Engineering an antibody Fv against a DUF4258 protein

The target is a bacterial DUF4258 domain-containing protein, possibly shown here as a single domain. The binder is an antibody Fv.

Target sequence: MVKRKSLRPAKEPNLMQKIRVALASGDYLDTVHASERQAERNITAPEYEYVLKHGWHEASKDRLDESYDAWNYAIRGRTLEQRELRVIVSFDPAGLLIITVIDLEVA

Starting binder: VH: QVQLVQSGAEMKKPGASVKVSCKASGYTFTNYQIHWVRQAPGQGLEWMGWINPRQGGTNYAQKFQDWVTMTRDTSINTAYMELRLRSDDTAVYYCARLILEDFRRLLDDWGQGTLVTVSS VL: DIQMTQSPSFLSASVGDRVTITCRASQGISNYLAWYQQKPGKAPKLLIYAAKSLHRGVPSRFGGSGSGTEFTLTISSLQPEDFATYYCQQTYSSPMTFGPGTKVEIK

Structure prediction before any mutation:
């Protein structure tokens, strides 16, 4: 048995374009609000959407979630108010999932 | 407490339109898709489509593409489903909220349903 | 579109019986499957998501299994309140189609 036969799924090609298309069509799920921690961080949907539209793929922070066999992608950028965020997104077969948002300026 | 409250029953003739409302409370309306599902008398559940209330984007099942319009009014946390009726569109129409749990899409909260009766 | 089928269409059972309902998808859907219970005049109620995970507040006598194209819902000891119609739904892709339902009646 060759132990290298266990393959990881490929990352999404054209990630940023795929994200922008999903945001424009409304074909995405926002799960950030479901986190009770979100209320104390005051990160709004317009804030993380701005980062998804205008930020960059922080590929070094991508992580494979082996429980779901899916990549979590890190998108980093600043809001109009100059808050620096890392937005974690993923895809299921039906489309884009907004998983969590990290405020990088919180110690 | 999440609630979806739908408008009351309607009786219509073929060729008329109906607009069913679904008023949300107990959560941030713009954060979750609203799905519409119908059920003809004695029949199963039939998925019709969804609306994203934040920006108004929709996705319809092909069967309904030329017949249904889904809209919302974010100022009153209300989604709408408007359908141009045919004689076989008698059904109970449900709205439901889509959430993500453990990376899976699910319809956890449902409206009470709105009976639309189409008779000549 | 993914077609969903269920068997049996109808079953008659006694309180205390073990009941098994089967759902099949026309293509692989991994574990993207939900089960709902519906009583007359009421909206459907979510029972199981991800093929086998119990939704909050659902009694432990309900269980789900399966992956790919074939799934089962089991009620280990049928109770009077369990006489209802049961639907599977694939949540893999739009349109998020339902199975035709299985009606469970008291005998």
């Amino acid at each position: 048995m060759v132990k290298r036969k266990s393959l990881r799924p490929a990352k999404e090609p054209n990630l940023m374009q795929k994200i922008r298309v999903a945001l424009a069509s409304g074909d995405y799920l926002d799960t950030v609000h479901a986190s009770e921690r979100q209320a104390e961080r005051n990160i709004t949907a317009p804030e993380y959407e701005y980062v998804l539209k205008h930020g960059w793929h922080e590929a070094s922070k991508d992580r494979l979630d082996e429980s779901y066999d899916a990549w979590n992608y890190a998108i980093r950028g600043r809001t109009l108010e100059q808050r620096e965020l890392r937005v974690i997104v993923s895809f299921d077969p039906a489309g884009l999932l907004i998983i969590t948002v990290i405020d990088l300026e919180v110690a | 407490q999440v609630q979806l409250v739908q408008s009351g029953a309607e009786m219509k003739k073929p060729g008329a339109s109906v607009k069913v409302s679904c008023k949300a409370s107990g959560y941030t309306f713009t954060n979750y898709q609203i799905h519409w599902v119908r059920q003809a008398p004695g029949q199963g559940l039939e998925w019709m489509g969804w609306i994203n209330p934040r920006q108004g984007g929709t996705n319809y099942a092909q069967k309904f593409q030329d017949w249904v319009t889904m809209t919302r009014d974010t100022s009153i946390n209300t989604a709408y489903m408007e359908l141009r009726l045919r004689s076989d569109d008698t059904a109970v129409y449900y709205c439901a909220r889509l959430i993500l749990e453990d990376f899976r899409r699910l319809l956890d909260d449902w409206g009470q349903g709105t009976l639309v009766t189409v008779s000549s | 579109d993914i077609q969903m089928t269920q068997s049996p269409s109808f079953l008659s059972a006694s309180v205390g019986d073990r009941v098994t309902i089967t759902c099949r998808a026309s293509q692989g859907i991994s574990n993207y499957l939900a089960w709902y219970q519906q009583k007359p005049g009421k909206a459907p109620k979510l029972l199981i998501y991800a093929a086998k995970s119990l939704h909050r507040g659902v009694p432990s006598r309900f269980g789900g299994s399966g992956s790919g194209t074939e799934f089962t819902l089991t009620i280990s000891s049928l109770q009077p309140e369990d006489f209802a119609t049961y639907y599977c739904q694939q949540t893999y892709s739009s349109p998020m189609t339902f199975g035709p339902g299985t009606k469970v009646e008291i005998k």

The site centers on two stretches of the target, Leu23 to Val32 and Asp92 to Leu97, flanked by Tyr48, Asp65 and Tyr68. Binder residues are labeled HC (heavy chain) or LC (light chain), and unlabeled residues are the target's. Numbering runs sequentially along each chain. All structures and outcomes are computed, and none has been confirmed by experiment.

1. The first mutant combines HC Thr28 to Arg, HC Tyr32 to Thr, HC Gly57 to Leu and HC Asp102 to Glu. HC Thr28 has no stable contact, and the others only graze the target. The set is predicted to weaken binding greatly. HC Arg28 hydrogen-bonds to Gln38, HC Leu57 packs against Asp27 and HC Glu102 hydrogen-bonds to Tyr68, while HC Trp50 and HC Asn52 lose their packing on Gly26. The bulky leucine may displace these CDR-H2 neighbors, though no mutation is isolated.

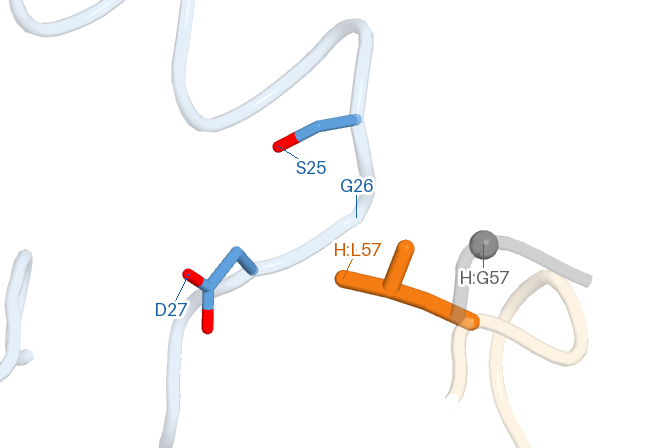
HC Gly57 to Leu beside Ser25, Gly26 and Asp27, with the old side chain gray, the new one orange and target residues blue. In every panel, a dashed line is a polar contact in that particular model; some don't hold up in repeat predictions, and the text doesn't count them.

2. Next come HC Thr28 to Pro, HC Leu100 to Arg, LC Tyr32 to Met and LC Ser93 to Arg. HC Leu100 rests on Leu29, Thr31 and Leu97, and LC Tyr32 on Asp92 and Pro93; the other two make little or no contact. This mutant falls far below the current lead in predicted binding. HC Arg100 loses Thr31, and LC Met32 loses Asp92. Placing a charge against two leucines is one plausible cost.

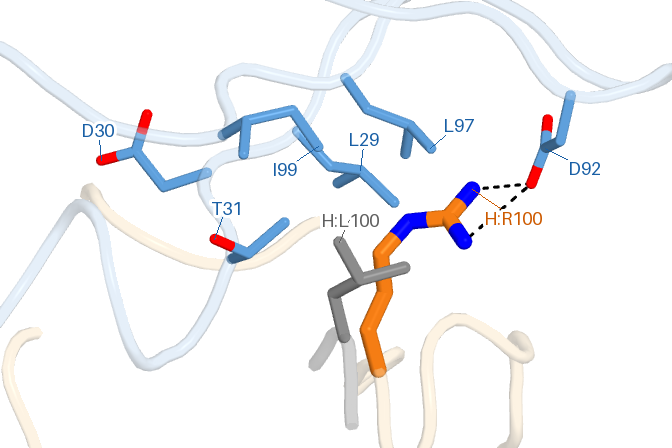
HC Leu100 to Arg near Leu29, Thr31 and Leu97.

3. HC Gln55 to His replaces a residue that hydrogen-bonds to the backbone of Leu23 and Ala24 and packs on Gly26. The mutation neither helps nor hurts modeled binding. Histidine keeps the Ala24 bond and Gly26 contact, trading the Leu23 bond for packing on Ser25. Either polar side chain seems able to serve this helix end.

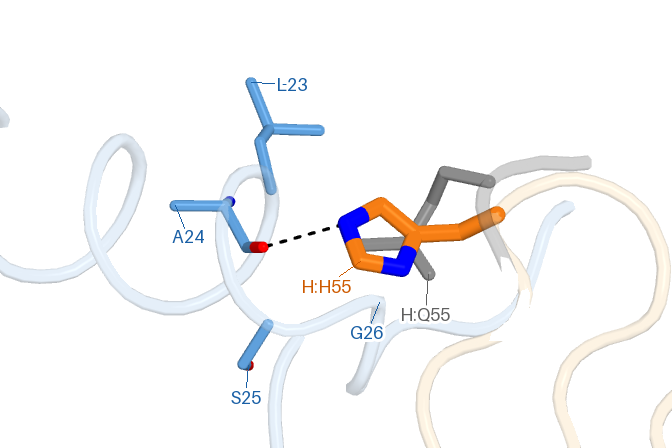
HC Gln55 to His beside Leu23, Ala24, Ser25 and Gly26.

4. HC Phe103 to Tyr adds a hydroxyl to a ring lying against Tyr68 and Ile99. Binding is predicted to stay about the same. The tyrosine hydrogen-bonds to Asp65 and Asn72 and packs more widely, but LC Tyr92 loses its backbone bond to Ala94. The gains and the loss may cancel.

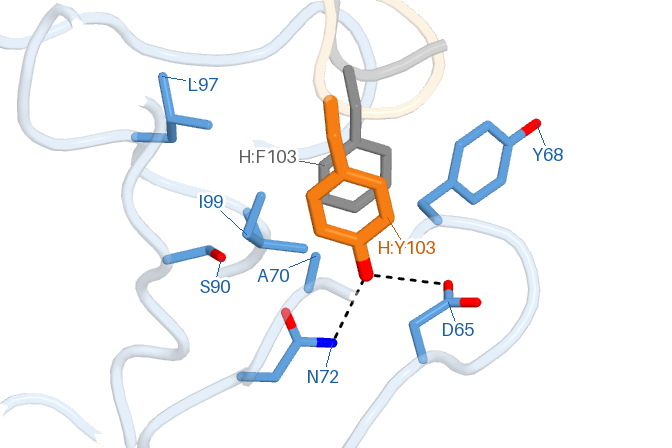
HC Phe103 to Tyr among Asp65, Tyr68, Asn72 and Ile99.

5. HC Leu100 to Tyr enlarges the CDR-H3 side chain covering Leu29, Thr31 and Leu97. The mutant outperforms the current lead in predicted binding and takes its place. Tyrosine retains all three contacts and adds a backbone-to-backbone hydrogen bond with Val32, on which HC Ile99 now packs. The broad ring probably suits this largely nonpolar patch and seats the loop closer to Val32.

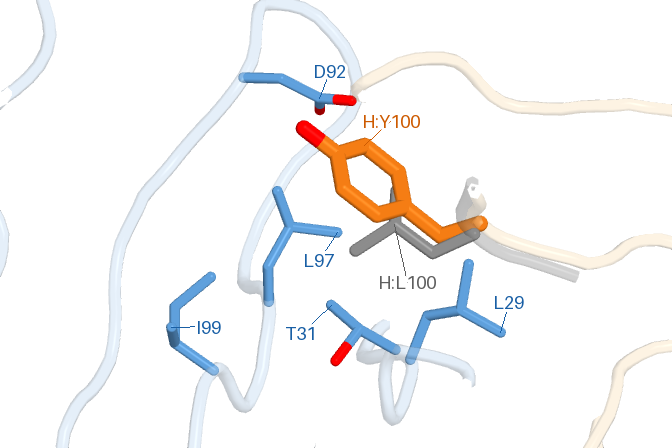
HC Leu100 to Tyr near Leu29, Thr31 and Leu97.

6. This mutant carries HC Gln55 to Asn, LC Tyr32 to Asn and LC Tyr92 to Phe. The glutamine touches Leu23, Ala24 and Gly26, and both tyrosines lie against Pro93. Together the mutations hurt modeled binding severely. HC Asn55 keeps both hydrogen bonds but loses Gly26, and LC Phe92 stays on Pro93. LC Asn32 loses steady contact, which may matter because proline packs well against aromatic rings.

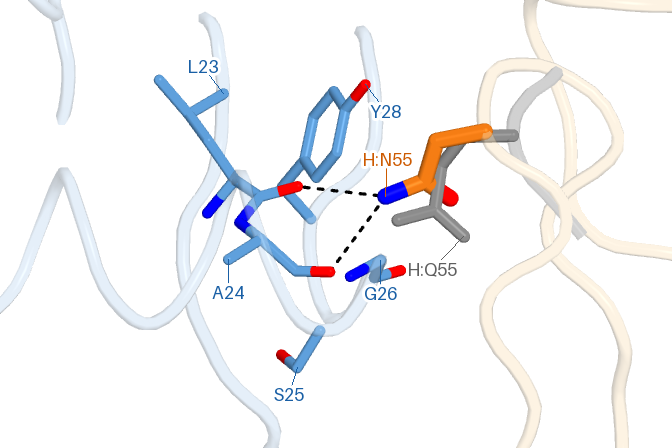
HC Gln55 to Asn beside Leu23, Ala24 and Gly26.

7. LC Tyr32 to Trp enlarges one of the rings on Pro93. The mutation is predicted to weaken binding. Tryptophan still packs on Pro93 and also reaches Asp92, so the contacts do not explain the decline. The larger ring may simply fit less well.

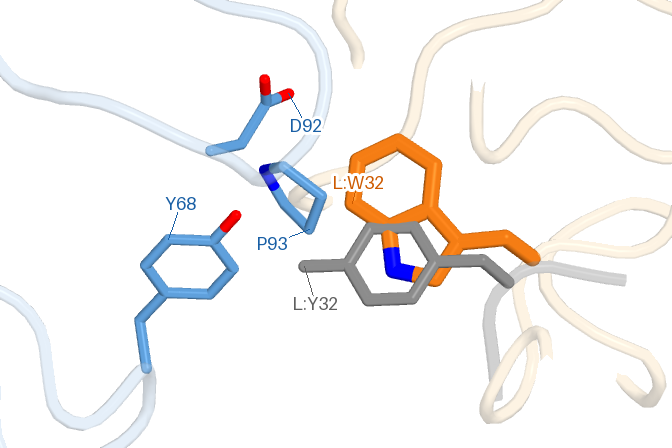
LC Tyr32 to Trp near Tyr68, Asp92 and Pro93.

8. The next set is HC Asn52 to Gln, HC Tyr100 to Phe, HC Glu101 to Met and HC Arg105 to His. HC Asn52 hydrogen-bonds to the Gly26 backbone, HC Tyr100 covers the Leu29 patch, HC Glu101 touches Val32, and HC Arg105 forms a salt bridge with Asp92. Predicted binding is far poorer than the current lead's. No reliable bound structure emerges, so the cause is uncertain, although a short, mostly neutral histidine is unlikely to preserve that salt bridge.

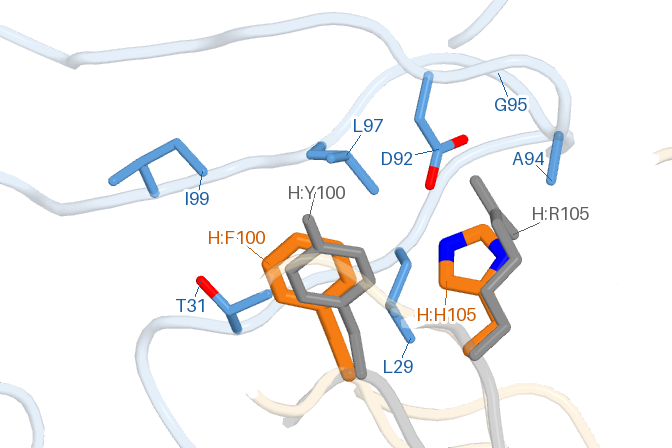
HC Tyr100 to Phe and HC Arg105 to His near Leu29, Thr31, Asp92 and Leu97.

9. HC Leu98 to Ser and HC Tyr100 to Val are joined by LC Tyr32 to Phe and LC Tyr92 to Ile. HC Leu98 brushes Leu29, HC Tyr100 spans Leu29, Thr31 and Leu97, and the LC tyrosines contact Pro93. The combination sharply hurts modeled binding. The packing partners remain, but HC Val100 lacks the backbone bond to Val32. Smaller side chains may cover the same surfaces less completely.

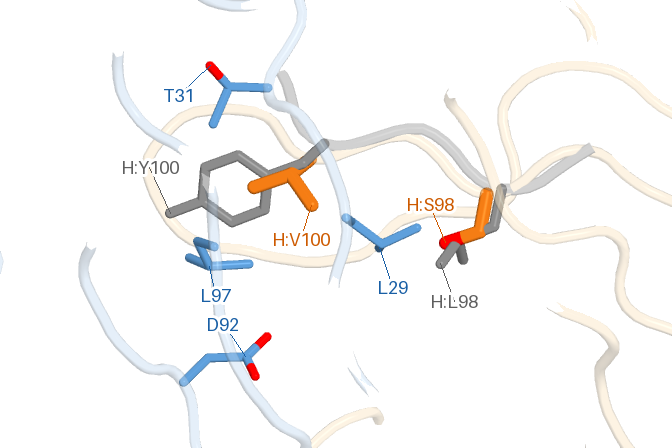
HC Tyr100 to Val and HC Leu98 to Ser near Leu29, Thr31 and Leu97.

10. LC Tyr32 to Asp exchanges a ring on Pro93 for a short acid. This is predicted to weaken binding greatly. Aspartate makes no lasting contact, and its charge may be repelled by nearby Asp92. As a single mutation, it supports the idea that the tyrosine's packing matters.

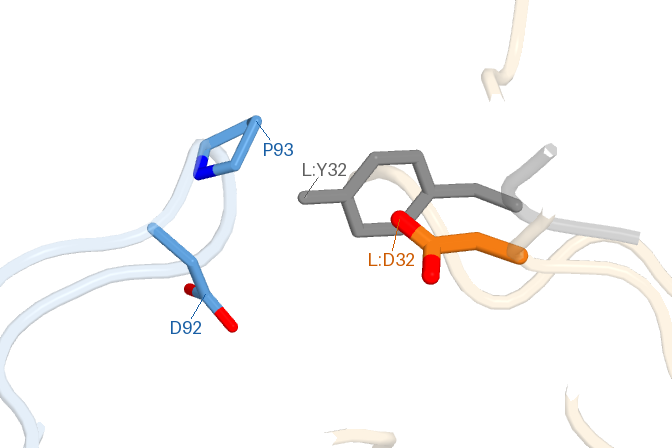
LC Tyr32 to Asp beside Asp92 and Pro93.

11. LC Ser94 to Arg lengthens a CDR-L3 residue that has no regular partner on the target. The mutant roughly matches the current lead in predicted binding. Arginine forms a salt bridge with Asp27, but the cost of shedding water and fixing a flexible side chain may offset it.

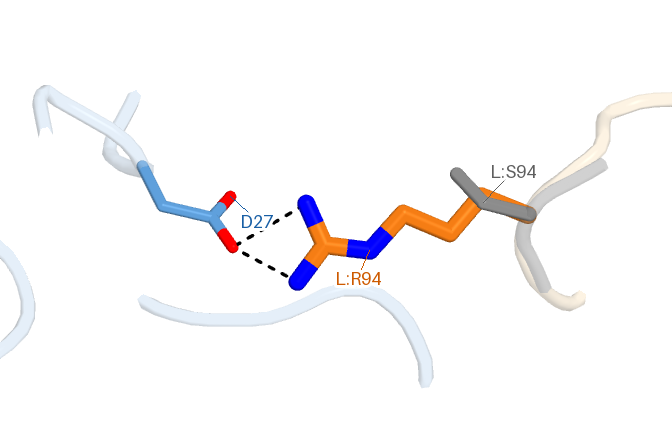
LC Ser94 to Arg beside Asp27.

12. This mutant combines HC Arg54 to Glu, HC Leu98 to Glu, HC Arg105 to Leu and LC Tyr92 to Phe. HC Arg54 pairs with Asp30 and Glu49, and HC Arg105 with Asp92. HC Leu98 grazes Leu29, and LC Tyr92 touches Pro93. Modeled binding suffers badly, and the complex cannot be placed with confidence. Removing both arginines and adding two acids probably creates repulsion at this acidic surface.

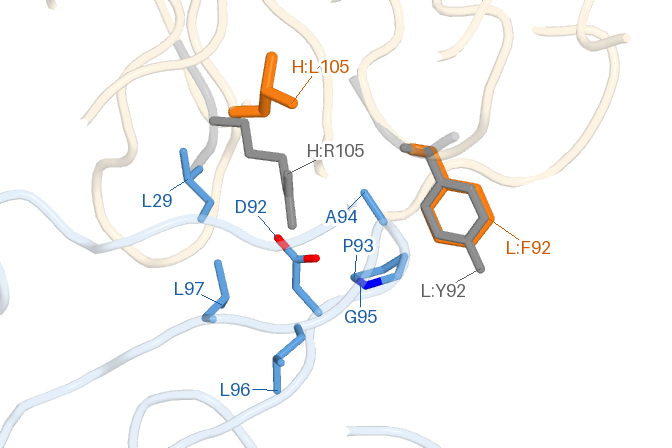
LC Tyr92 to Phe and HC Arg105 to Leu, overlaid on the current lead's pose near Leu29, Asp92, Pro93 and Ala94.

13. HC Phe103 to Arg replaces a ring packed on Tyr68. The mutation is predicted to leave binding essentially unchanged. Arginine keeps that contact and adds a salt bridge to Asp65. With phenylalanine, tyrosine and arginine all comparable, the position appears tolerant of large side chains that reach Tyr68.

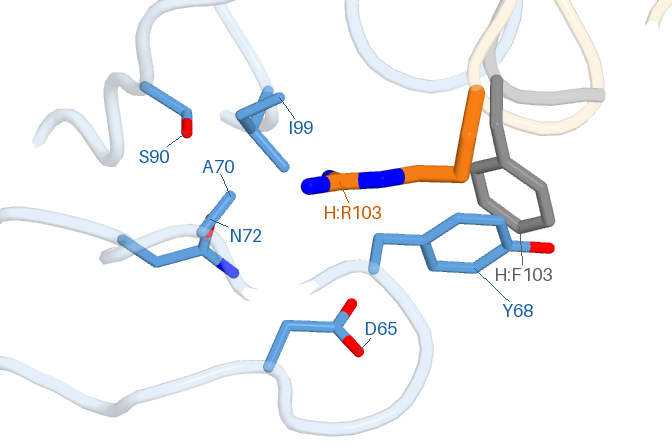
HC Phe103 to Arg near Asp65 and Tyr68.

14. HC Gln55 to His, HC Phe103 to Arg and LC Ser94 to Arg return together, along with LC His55 to Glu. The glutamine meets Leu23, Ala24 and Gly26, the phenylalanine meets Tyr68, and neither LC residue has a steady contact. The mutant surpasses the current lead in predicted binding, and all four mutations are kept. HC His55 holds both backbone bonds and packs on Ser25 and Gly26. HC Arg103 pairs with Asp65 and hydrogen-bonds to Ser67, and LC Arg94 pairs with Asp27, although HC Arg54 loses Glu49. Three individually neutral mutations may add up here, but LC Glu55, which makes no stable contact, could contribute indirectly.

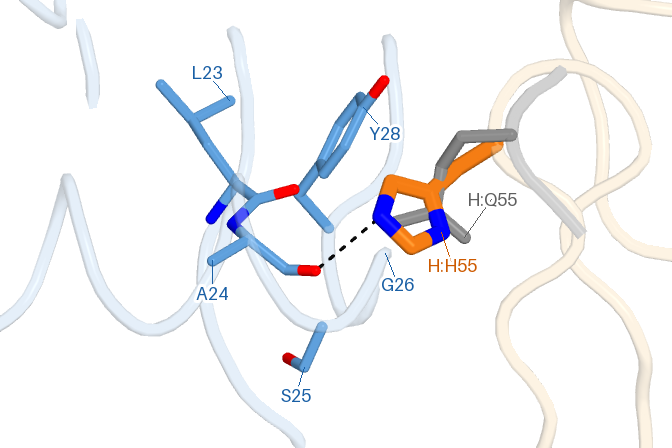
HC Gln55 to His beside Leu23, Ala24, Ser25 and Gly26.

15. The mutations here are HC Tyr32 to Ser, HC Glu101 to Arg and LC Met96 to Phe. HC Tyr32 and HC Glu101 pack on Val32, the tyrosine also hydrogen-bonds to Ser35, and LC Met96 skims Ala94. The set helps modeled binding and is carried forward. HC Ser32 and HC Arg101 make only glancing contacts, while LC Phe96 packs on Ala94 and HC Arg104 gains Tyr68. The new packing or the added positive charge may be responsible, but their shares cannot be separated.

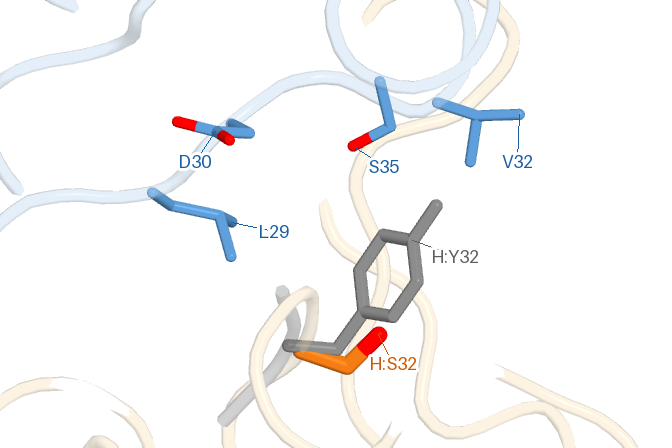
HC Tyr32 to Ser near Leu29, Val32 and Ser35.

Mutant 15 is the best design overall, with a confidently modeled interface and predicted binding far better than the starting binder's. It carries the mutations of mutants 5, 14 and 15.

Final binder: VH: QVQLVQSGAEMKKPGASVKVSCKASGYTFTNSQIHWVRQAPGQGLEWMGWINPRHGGTNYAQKFQDWVTMTRDTSINTAYMELRLRSDDTAVYYCARLIYRDRRRLLDDWGQGTLVTVSS VL: DIQMTQSPSFLSASVGDRVTITCRASQGISNYLAWYQQKPGKAPKLLIYAAKSLERGVPSRFGGSGSGTEFTLTISSLQPEDFATYYCQQTYSRPFTFGPGTKVEIK

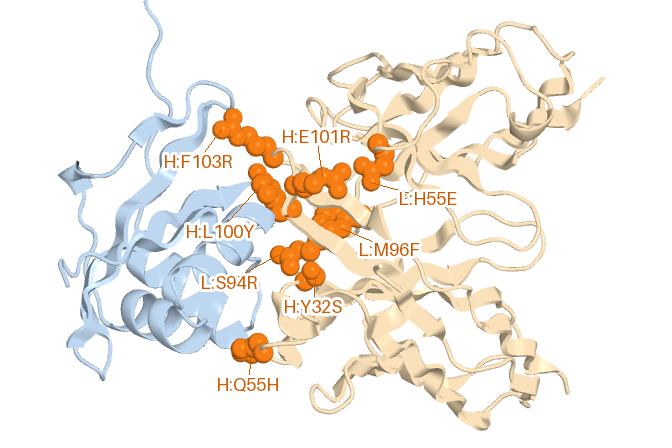
The final complex, with the target pale blue, the binder pale orange and side chains that differ from the start as orange spheres.

The predictions favor aromatic side chains on this target's nonpolar patches. Tyrosine at HC position 100, covering Leu29, Thr31 and Leu97, is the only mutation that improves predicted binding alone. LC Tyr32 and LC Tyr92 lie against Pro93, and LC Phe96 meets Ala94. Around these, the favored design pairs arginines with acids: HC Arg54 with Asp30, HC Arg105 with Asp92, HC Arg103 with Asp65 and LC Arg94 with Asp27, though the last two help little alone. The exposed backbone from Leu23 to Gly26 suits hydrogen-bond donors such as HC Asn52 and HC His55.

The predictions disfavor replacing LC Tyr32 with either an acid or a larger ring. Less certainly, because the evidence comes from combined mutations, they argue against a small or charged residue at HC position 100, added bulk at HC position 57, and removal of HC Arg54 or HC Arg105.